Side-chain swaps in a minibinder against an archaeal UPF0201 protein

The target was the archaeal UPF0201 protein DRN26_01740: MRVKIRVPLNPTEDEEKVKNAILNIFPDAVMRTEGEYIIAETNNLRTLKELLEKQRIRDTARDVLMTSIVGNHIVFKINKQVATVGRVNFSVTEGPLGDIEVDIEAEEGENVNEIINYIAPSTLPPGVEPRRLSDDELLEL

The starting design was a three-helix minibinder of 91 residues: NEEEEKRKKFKEFLEKNRERFKREFRKFKKSPGKHDPELEKAFRIALLFLRQLLQSLEQLSEEELKLMIEEAKRAMRKLAEKVKEYLKKNQ

Computed backbone of the complex, before any changes:
Amino acid sequence: MRVKIRVPLNPTEDEEKVKNAILNIFPDAVMRTEGEYIIAETNNLRTLKELLEKQRIRDTARDVLMTSIVGNHIVFKINKQVATVGRVNFSVTEGPLGDIEVDIEAEEGENVNEIINYIAPSTLPPGVEPRRLSDDELLEL
Amino acid sequence: NEEEEKRKKFKEFLEKNRERFKREFRKFKKSPGKHDPELEKAFRIALLFLRQLLQSLEQLSEEELKLMIEEAKRAMRKLAEKVKEYLKKNQ
């Protein structure tokens, strides 16, 4: 798979702090500054996986990722401010300074569900296929 | 003490917003007219975000709590604005 990361870099922000927010979650990302954005790329999701486990939010993260599937992509946003302290927090709406946009592309022969299962392994019984929560299941939470 | 009271107030804020957005999500799903996939996604992610915060509230450090209070308030306010705009368009 390919992971493309984009985050706004506003004139009032410390560029190194914004870069470090990305590196806290994607420590081997190759980064460049392009105009008002920092653009990063990686093919390594291990630290994201480990942070979700440490924070004990894997079930919530899996549900967010399943909701975030667009074709062969998984597209979601991580709160930029929260990332500066090394936590993953999925954005509801974009903040005033923008958020970290993550686009995970499943390449030929890859499956978005398998990528999600790597990042946020299911706690469901063996043989139970992961799926997007229904409206009723979401409302029962 | 002040820290315990802050966590209690934040828990109440989270619970209130969870019930508010559950109710608004039900209305959104029943509404006639055009479907808005981005708003539906925002509802789903917001409810999951609130669930995660309620489950982890007692485990946040003081620094993390202060940050999460501010970010949660901002996020909930912005979602409420999006819901208002949607309702105006579909009246």
């Amino acid at each position: 798979m390919r992971v493309k990361i984009r985050v706004p870099l506003n004139p009032t922000e410390d560029e190194e702090k914004v870069k470090n927010a990305i590196l806290n979650i994607f420590p081997d990302a190759v980064m460049r500054t392009e105009g008002e954005y920092i653009i990063a790329e990686t093919n390594n999701l291990r630290t994201l996986k480990e942070l979700l486990e440490k924070q004990r939010i894997r079930d919530t993260a899996r549900d967010v990722l399943m909701t975030s599937i667009v074709g062969n992509h998984i597209v979601f946003k991580i709160n930029k401010q929260v990332a500066t302290v090394g936590r993953v927090n999925f954005s509801v709406t974009e903040g005033p300074l923008g958020d970290i946009e993550v686009d995970i592309e499943a390449e030929e022969g890859e499956n978005v569900n398998e990528i999600i299962n790597y990042i946020a392994p299911s706690t469901l019984p063996p043989g139970v296929e992961p799926r997007r929560l229904s409206d009723d299941e979401l409302l029962e939470l | 003490n002040e820290e315990e009271e802050k966590r209690k107030k934040f828990k109440e804020f989270l619970e209130k917003n969870r019930e508010r957005f559950k109710r608004e999500f039900r209305k959104f799903k029943k509404s006639p007219g055009k479907h808005d996939p981005e708003l539906e996604k925002a509802f789903r992610i917001a409810l999951l975000f609130l669930r995660q915060l309620l489950q982890s509230l007692e485990q946040l450090s003081e620094e993390e709590l202060k940050l999460m209070i501010e970010e949660a308030k901002r996020a909930m306010r912005k979602l409420a604005e999006k819901v208002k705009e949607y309702l105006k368009k579909n009246q």

Every structure and outcome here was computed, so what we say about binding is a prediction rather than a measurement.

Let us begin with the site. The binder's first helix lay against the target's C-terminal tail, from Asp135 to Leu141. Its second helix ran between that tail and a target helix bearing Thr60, Asp63, Val64 and Thr67. Its third helix met the target's Asn79, Gln81 and Val82, along with a loop running from Arg87 to Pro96. Each variant made one swap in the binder and was compared with the working design, meaning the best one up to that point.

Variant 1. We started with L48R, in the second helix, where leucine rested against the target's Asp63, Val64 and Leu138. This variant was predicted to bind far more loosely. The model could not place it reliably, so there were no new contacts to inspect. A long, charged side chain probably fitted poorly in this partly hydrophobic spot, even with an aspartate nearby.

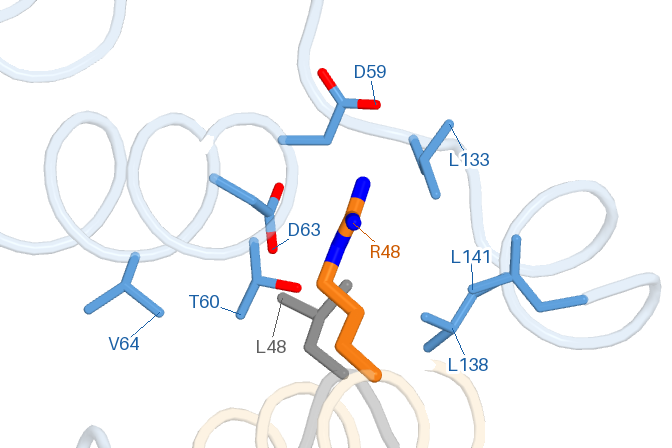
L48R, with the old side chain in gray, the new one in orange, and target residues including Asp63, Val64 and Leu138 in blue. In every panel, a dashed line is a polar contact in that particular model; the text goes by what most predictions agree on, which may be fewer bonds.

Variant 2. Next came K78R, in the third helix. The lysine touched the target's Thr93 and hydrogen-bonded to the backbone of Glu94. The swap left the computed interaction essentially undisturbed. Arginine kept that bond and leaned on Gly95 instead, while the binder's Arg74 lost its own bond to Glu94. Either basic side chain seemed able to serve.

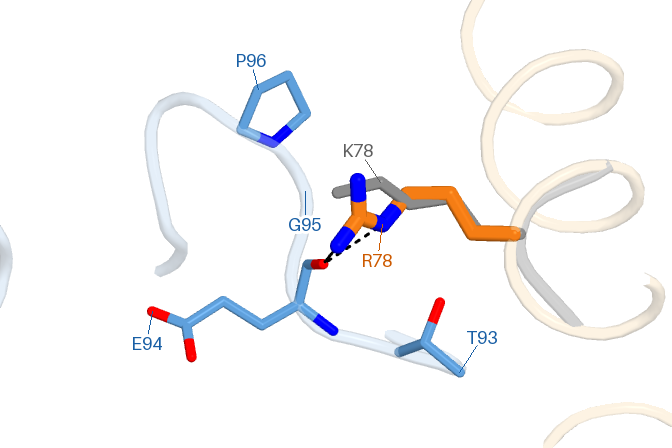
K78R beside the target's Thr93, Glu94 and Gly95.

Variant 3. K22R changed a first-helix lysine that lay against the target's Leu139 and hydrogen-bonded to the backbone of Leu139 and Leu141. In the model, the binder appeared no better or worse at binding. Arginine reproduced those contacts, as one might expect of another long hydrogen-bond donor, although the binder's Arg74 again let go of the target's Glu94.

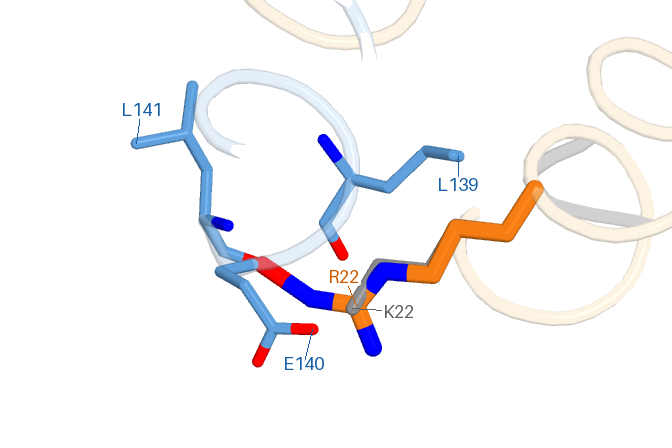
K22R at the target's Leu139, Glu140 and Leu141.

Variant 4. L48N returned to the leucine against the target's Asp63, Val64 and Leu138. The prediction was a poorer binder than the working design. Asparagine hydrogen-bonded to the target's Thr60 but gave up the leucine's partners. Taken with the arginine result, this suggested that the position needed nonpolar bulk, which a new hydrogen bond could not replace.

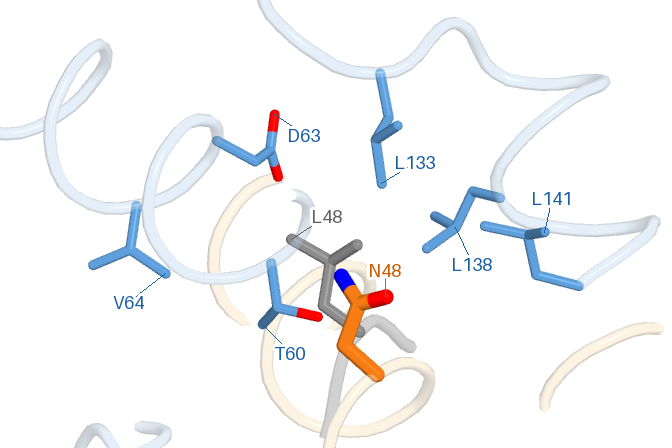
L48N among the target's Thr60, Asp63, Val64 and Leu138.

Variant 5. S56E replaced a second-helix serine that had no steady contact with the target. This variant was predicted to bind far more tightly, and it became the working design. Glutamate formed a salt bridge with the target's Arg87, hydrogen-bonded to its Gln55 and lay along its Ile57. The binder's Gln52 also found the backbone of target Val88. Extra reach and a complementary charge probably engaged a patch that serine had left unused.

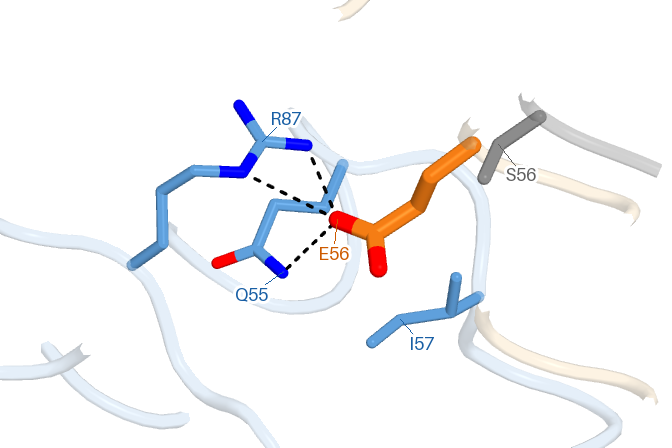
S56E with the target's Gln55, Ile57 and Arg87.

Variant 6. F49N removed a second-helix aromatic ring that sat against the target's Asn89 and Val92. The modelled interaction held at about the same strength, and we kept phenylalanine. Asparagine hydrogen-bonded to the backbone of target Phe90, and the binder's Arg44 gained a salt bridge with target Asp63. New polar contacts may have offset the lost packing.

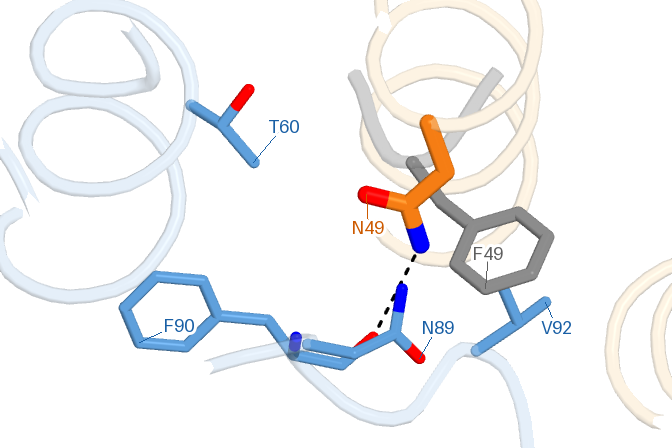
F49N near the target's Asn89, Phe90 and Val92.

Variant 7. E40D shortened a second-helix glutamate that formed a salt bridge with the target's Arg132 while sitting near the like charge of its Asp135. In the model, this left the binder better at binding, so we carried it forward. Aspartate kept both relationships, and its own contacts did not explain the gain. Elsewhere, the binder's Arg18 and Leu48 picked up the target's Leu141, hinting that the tail had settled differently.

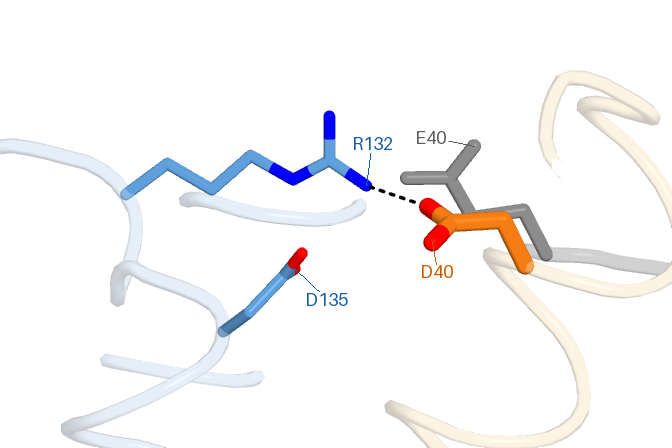
E40D with the target's Arg132 and Asp135.

Variant 8. L67H altered a third-helix leucine nestled against the target's Gln81, Val82 and Val85. It was predicted to be a much poorer binder than the working design. Histidine hydrogen-bonded to Gln81 but lost both valines. A polar ring was presumably a bad match for their hydrocarbon surface, and once again a hydrogen bond seemed poor compensation.

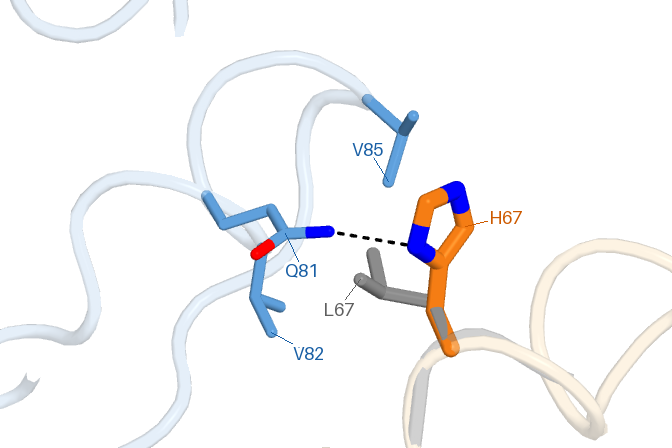
L67H facing the target's Gln81, Val82 and Val85.

Variant 9. L47E put an acid in place of a second-helix leucine that touched the target's Leu138. The variant was predicted to bind far more loosely. Glutamate still reached Leu138, but its charge sat near the target's Glu140, and the binder's Arg18 and Lys22 lost their hold on target Leu141. Repulsion from the acidic tail, plus the cost of placing a carboxylate against leucine, was the likely cause.

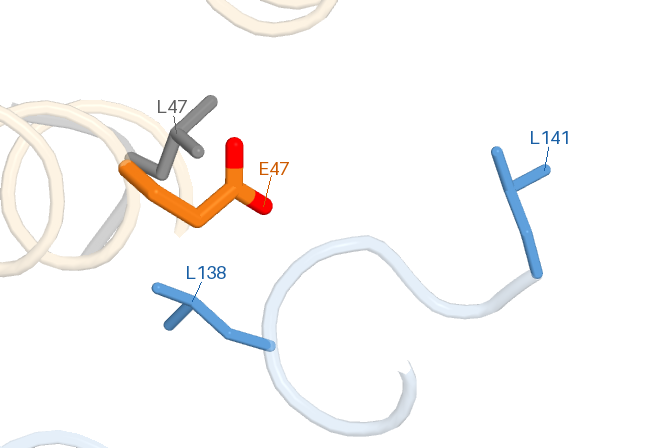
L47E beside the target's Leu138 and Leu141.

Variant 10. I45L exchanged a second-helix isoleucine that contacted the target's Val64, Thr67 and Val92. The swap reinforced the computed interaction, and this became the working design. Leucine kept only Thr67, while the binder's Lys78 regained its bond to the backbone of target Glu94. The contacts offered no clear explanation, although leucine's greater preference for helices may have helped.

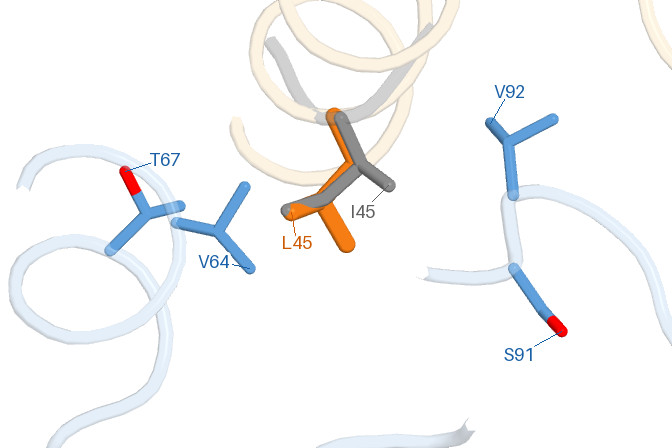
I45L among the target's Val64, Thr67 and Val92.

Variant 11. M68I changed a third-helix methionine resting on the target's Val82. Modelled binding appeared neither better nor worse, so methionine stayed. Isoleucine met the same valine, suggesting that either hydrophobic shape could cover it.

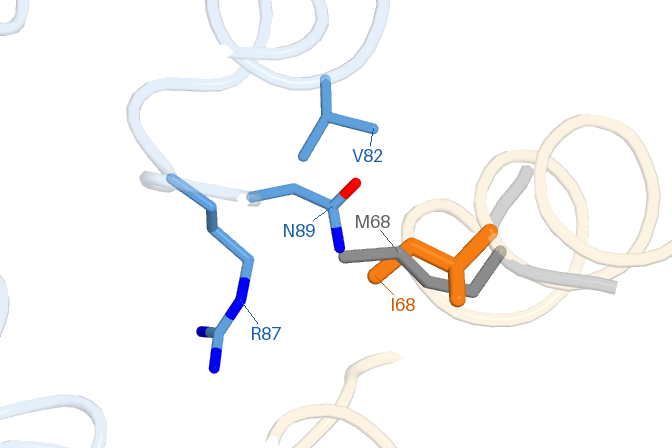
M68I near the target's Val82, Arg87 and Asn89.

Variant 12. R51S cut back a second-helix arginine that hydrogen-bonded to the target's Thr60, formed a salt bridge with Asp63 and lay against Leu141. We obtained a design predicted to bind less well than the working one. Serine only grazed Thr60 and Leu141. It probably lacked both the length and the charge to link the target's helix to its tail.

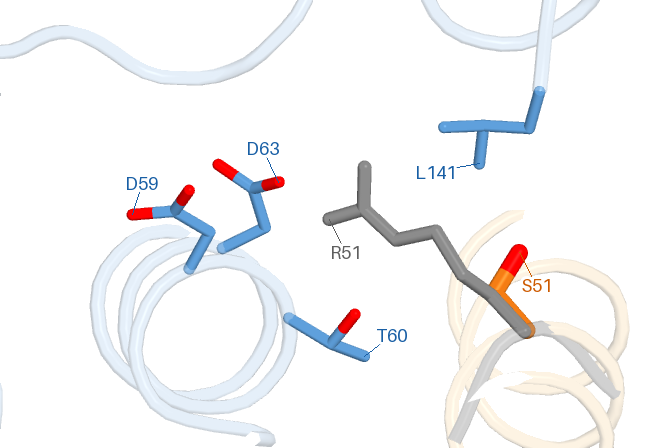
R51S with the target's Thr60, Asp63 and Leu141.

Variant 13. Q59D changed a second-helix glutamine that merely brushed the target's Lys54, Gln55 and Arg56. The variant was predicted to bind much like the working design. Aspartate made only glancing contact with that arginine. A complementary charge apparently offered little without a close approach.

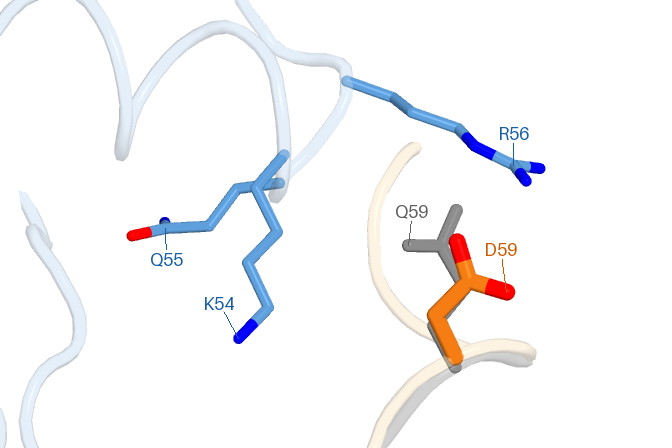
Q59D near the target's Lys54, Gln55 and Arg56.

Variant 14. R74E reversed the charge of a third-helix arginine that hydrogen-bonded to the backbone of the target's Glu94 and touched Pro96. The predicted interaction was largely undisturbed. Glutamate lost the bond and hardly reached Pro96, while the binder's Leu45 picked up target Val92. The arginine's contacts therefore seemed dispensable, at least with the binder's Lys78 still holding that loop.

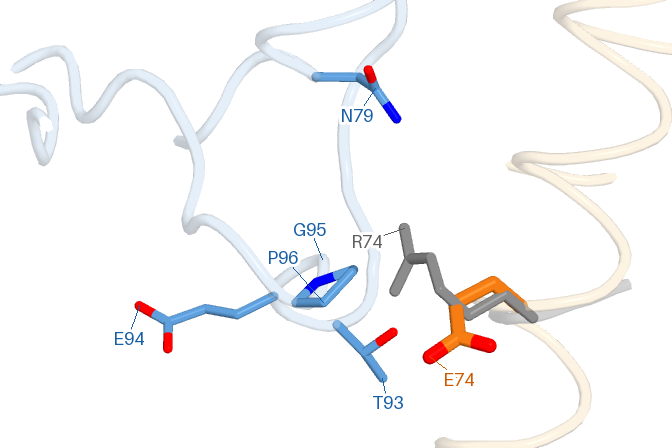
R74E alongside the target's Glu94, Gly95 and Pro96.

Variant 15. K78R came up again, now on the updated working design, where lysine still touched the target's Thr93 and bonded to the backbone of Glu94. In the model, binding again appeared no better or worse. This time arginine kept Thr93 but lacked the backbone bond, so that bond did not look essential either.

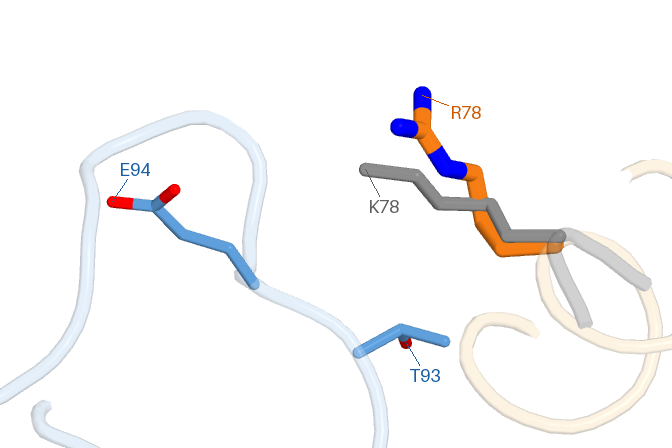
K78R beside the target's Thr93 and Glu94.

Variant 16. L47I revisited the leucine touching the target's Leu138. The prediction put it on par with the working design. Isoleucine kept Leu138 and also reached the target's Leu141. Set beside the glutamate result, this suggested that nonpolar character mattered more here than exact shape.

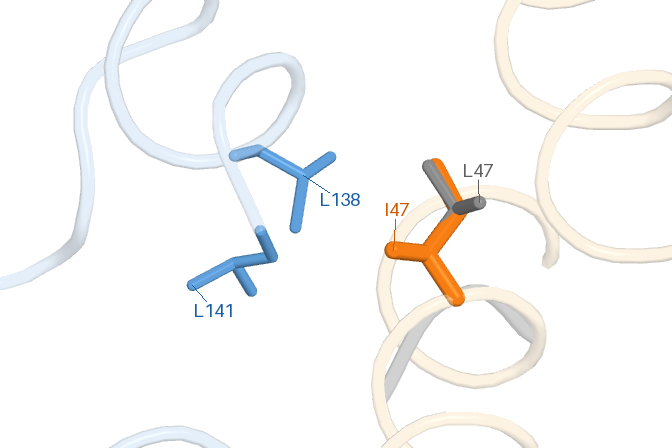
L47I beside the target's Leu138 and Leu141.

Variant 17. H35K changed a histidine in the loop after the first helix, which had no lasting contact with the target. The variant was predicted to bind just like the working design. Lysine found no partner either, presumably because the position lay too far from the interface.

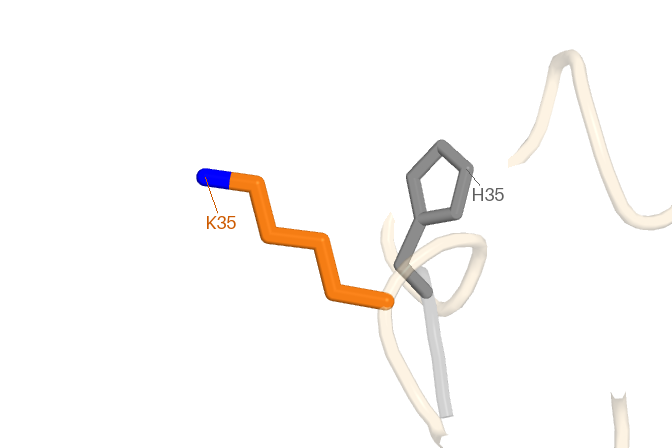
H35K, with no target residue close enough to be drawn.

Variant 18. E71S shortened a third-helix glutamate that lay against the target's Asn79 and hydrogen-bonded to it. The computed interaction remained about as strong. Serine preserved the hydrogen bond, and the binder's Leu79 gained contact with target Thr93. A small polar group seemed sufficient here.

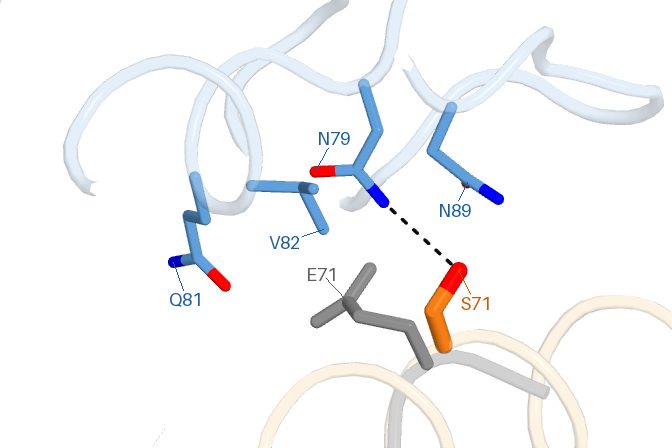
E71S near the target's Asn79, Gln81 and Val82.

The best design overall carried S56E, E40D and I45L. It was predicted to bind far better than the starting design, and its interface was modelled with confidence.

Its sequence was: NEEEEKRKKFKEFLEKNRERFKREFRKFKKSPGKHDPELDKAFRLALLFLRQLLQELEQLSEEELKLMIEEAKRAMRKLAEKVKEYLKKNQ

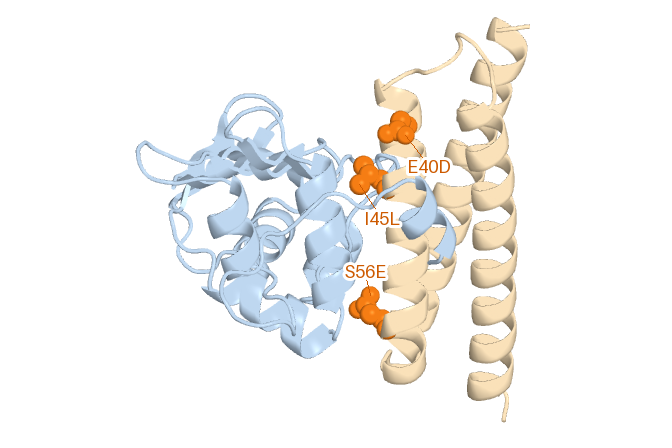
The whole final complex, with the target in pale blue, the binder in pale orange, and the side chains that differ from the start as orange spheres.

So what did this target want from a binder? The predictions favored nonpolar side chains at binder positions 47, 48 and 67: leucine or isoleucine against the target's Leu138, leucine against its Thr60 and Val64, and leucine against its Val82 and Val85. Around these, they favored charged residues long enough to reach their partners, namely the binder's Glu56 for target Arg87 and its Arg51 for target Asp63 and Thr60. Aspartate at binder position 40 and leucine at 45 were also preferred, for less clear reasons. The binder's Phe25, Lys29 and Arg44 held the target's tail in the model but were never varied.

Binder positions 22, 35, 49, 59, 68, 71, 74 and 78 tolerated the swaps tried, without predicted gain. The predictions argued against shortening Arg51 to serine, placing an acid at position 47 beside the target's acidic tail, and putting polar or charged groups at 48 or 67, even when they offered a new hydrogen bond.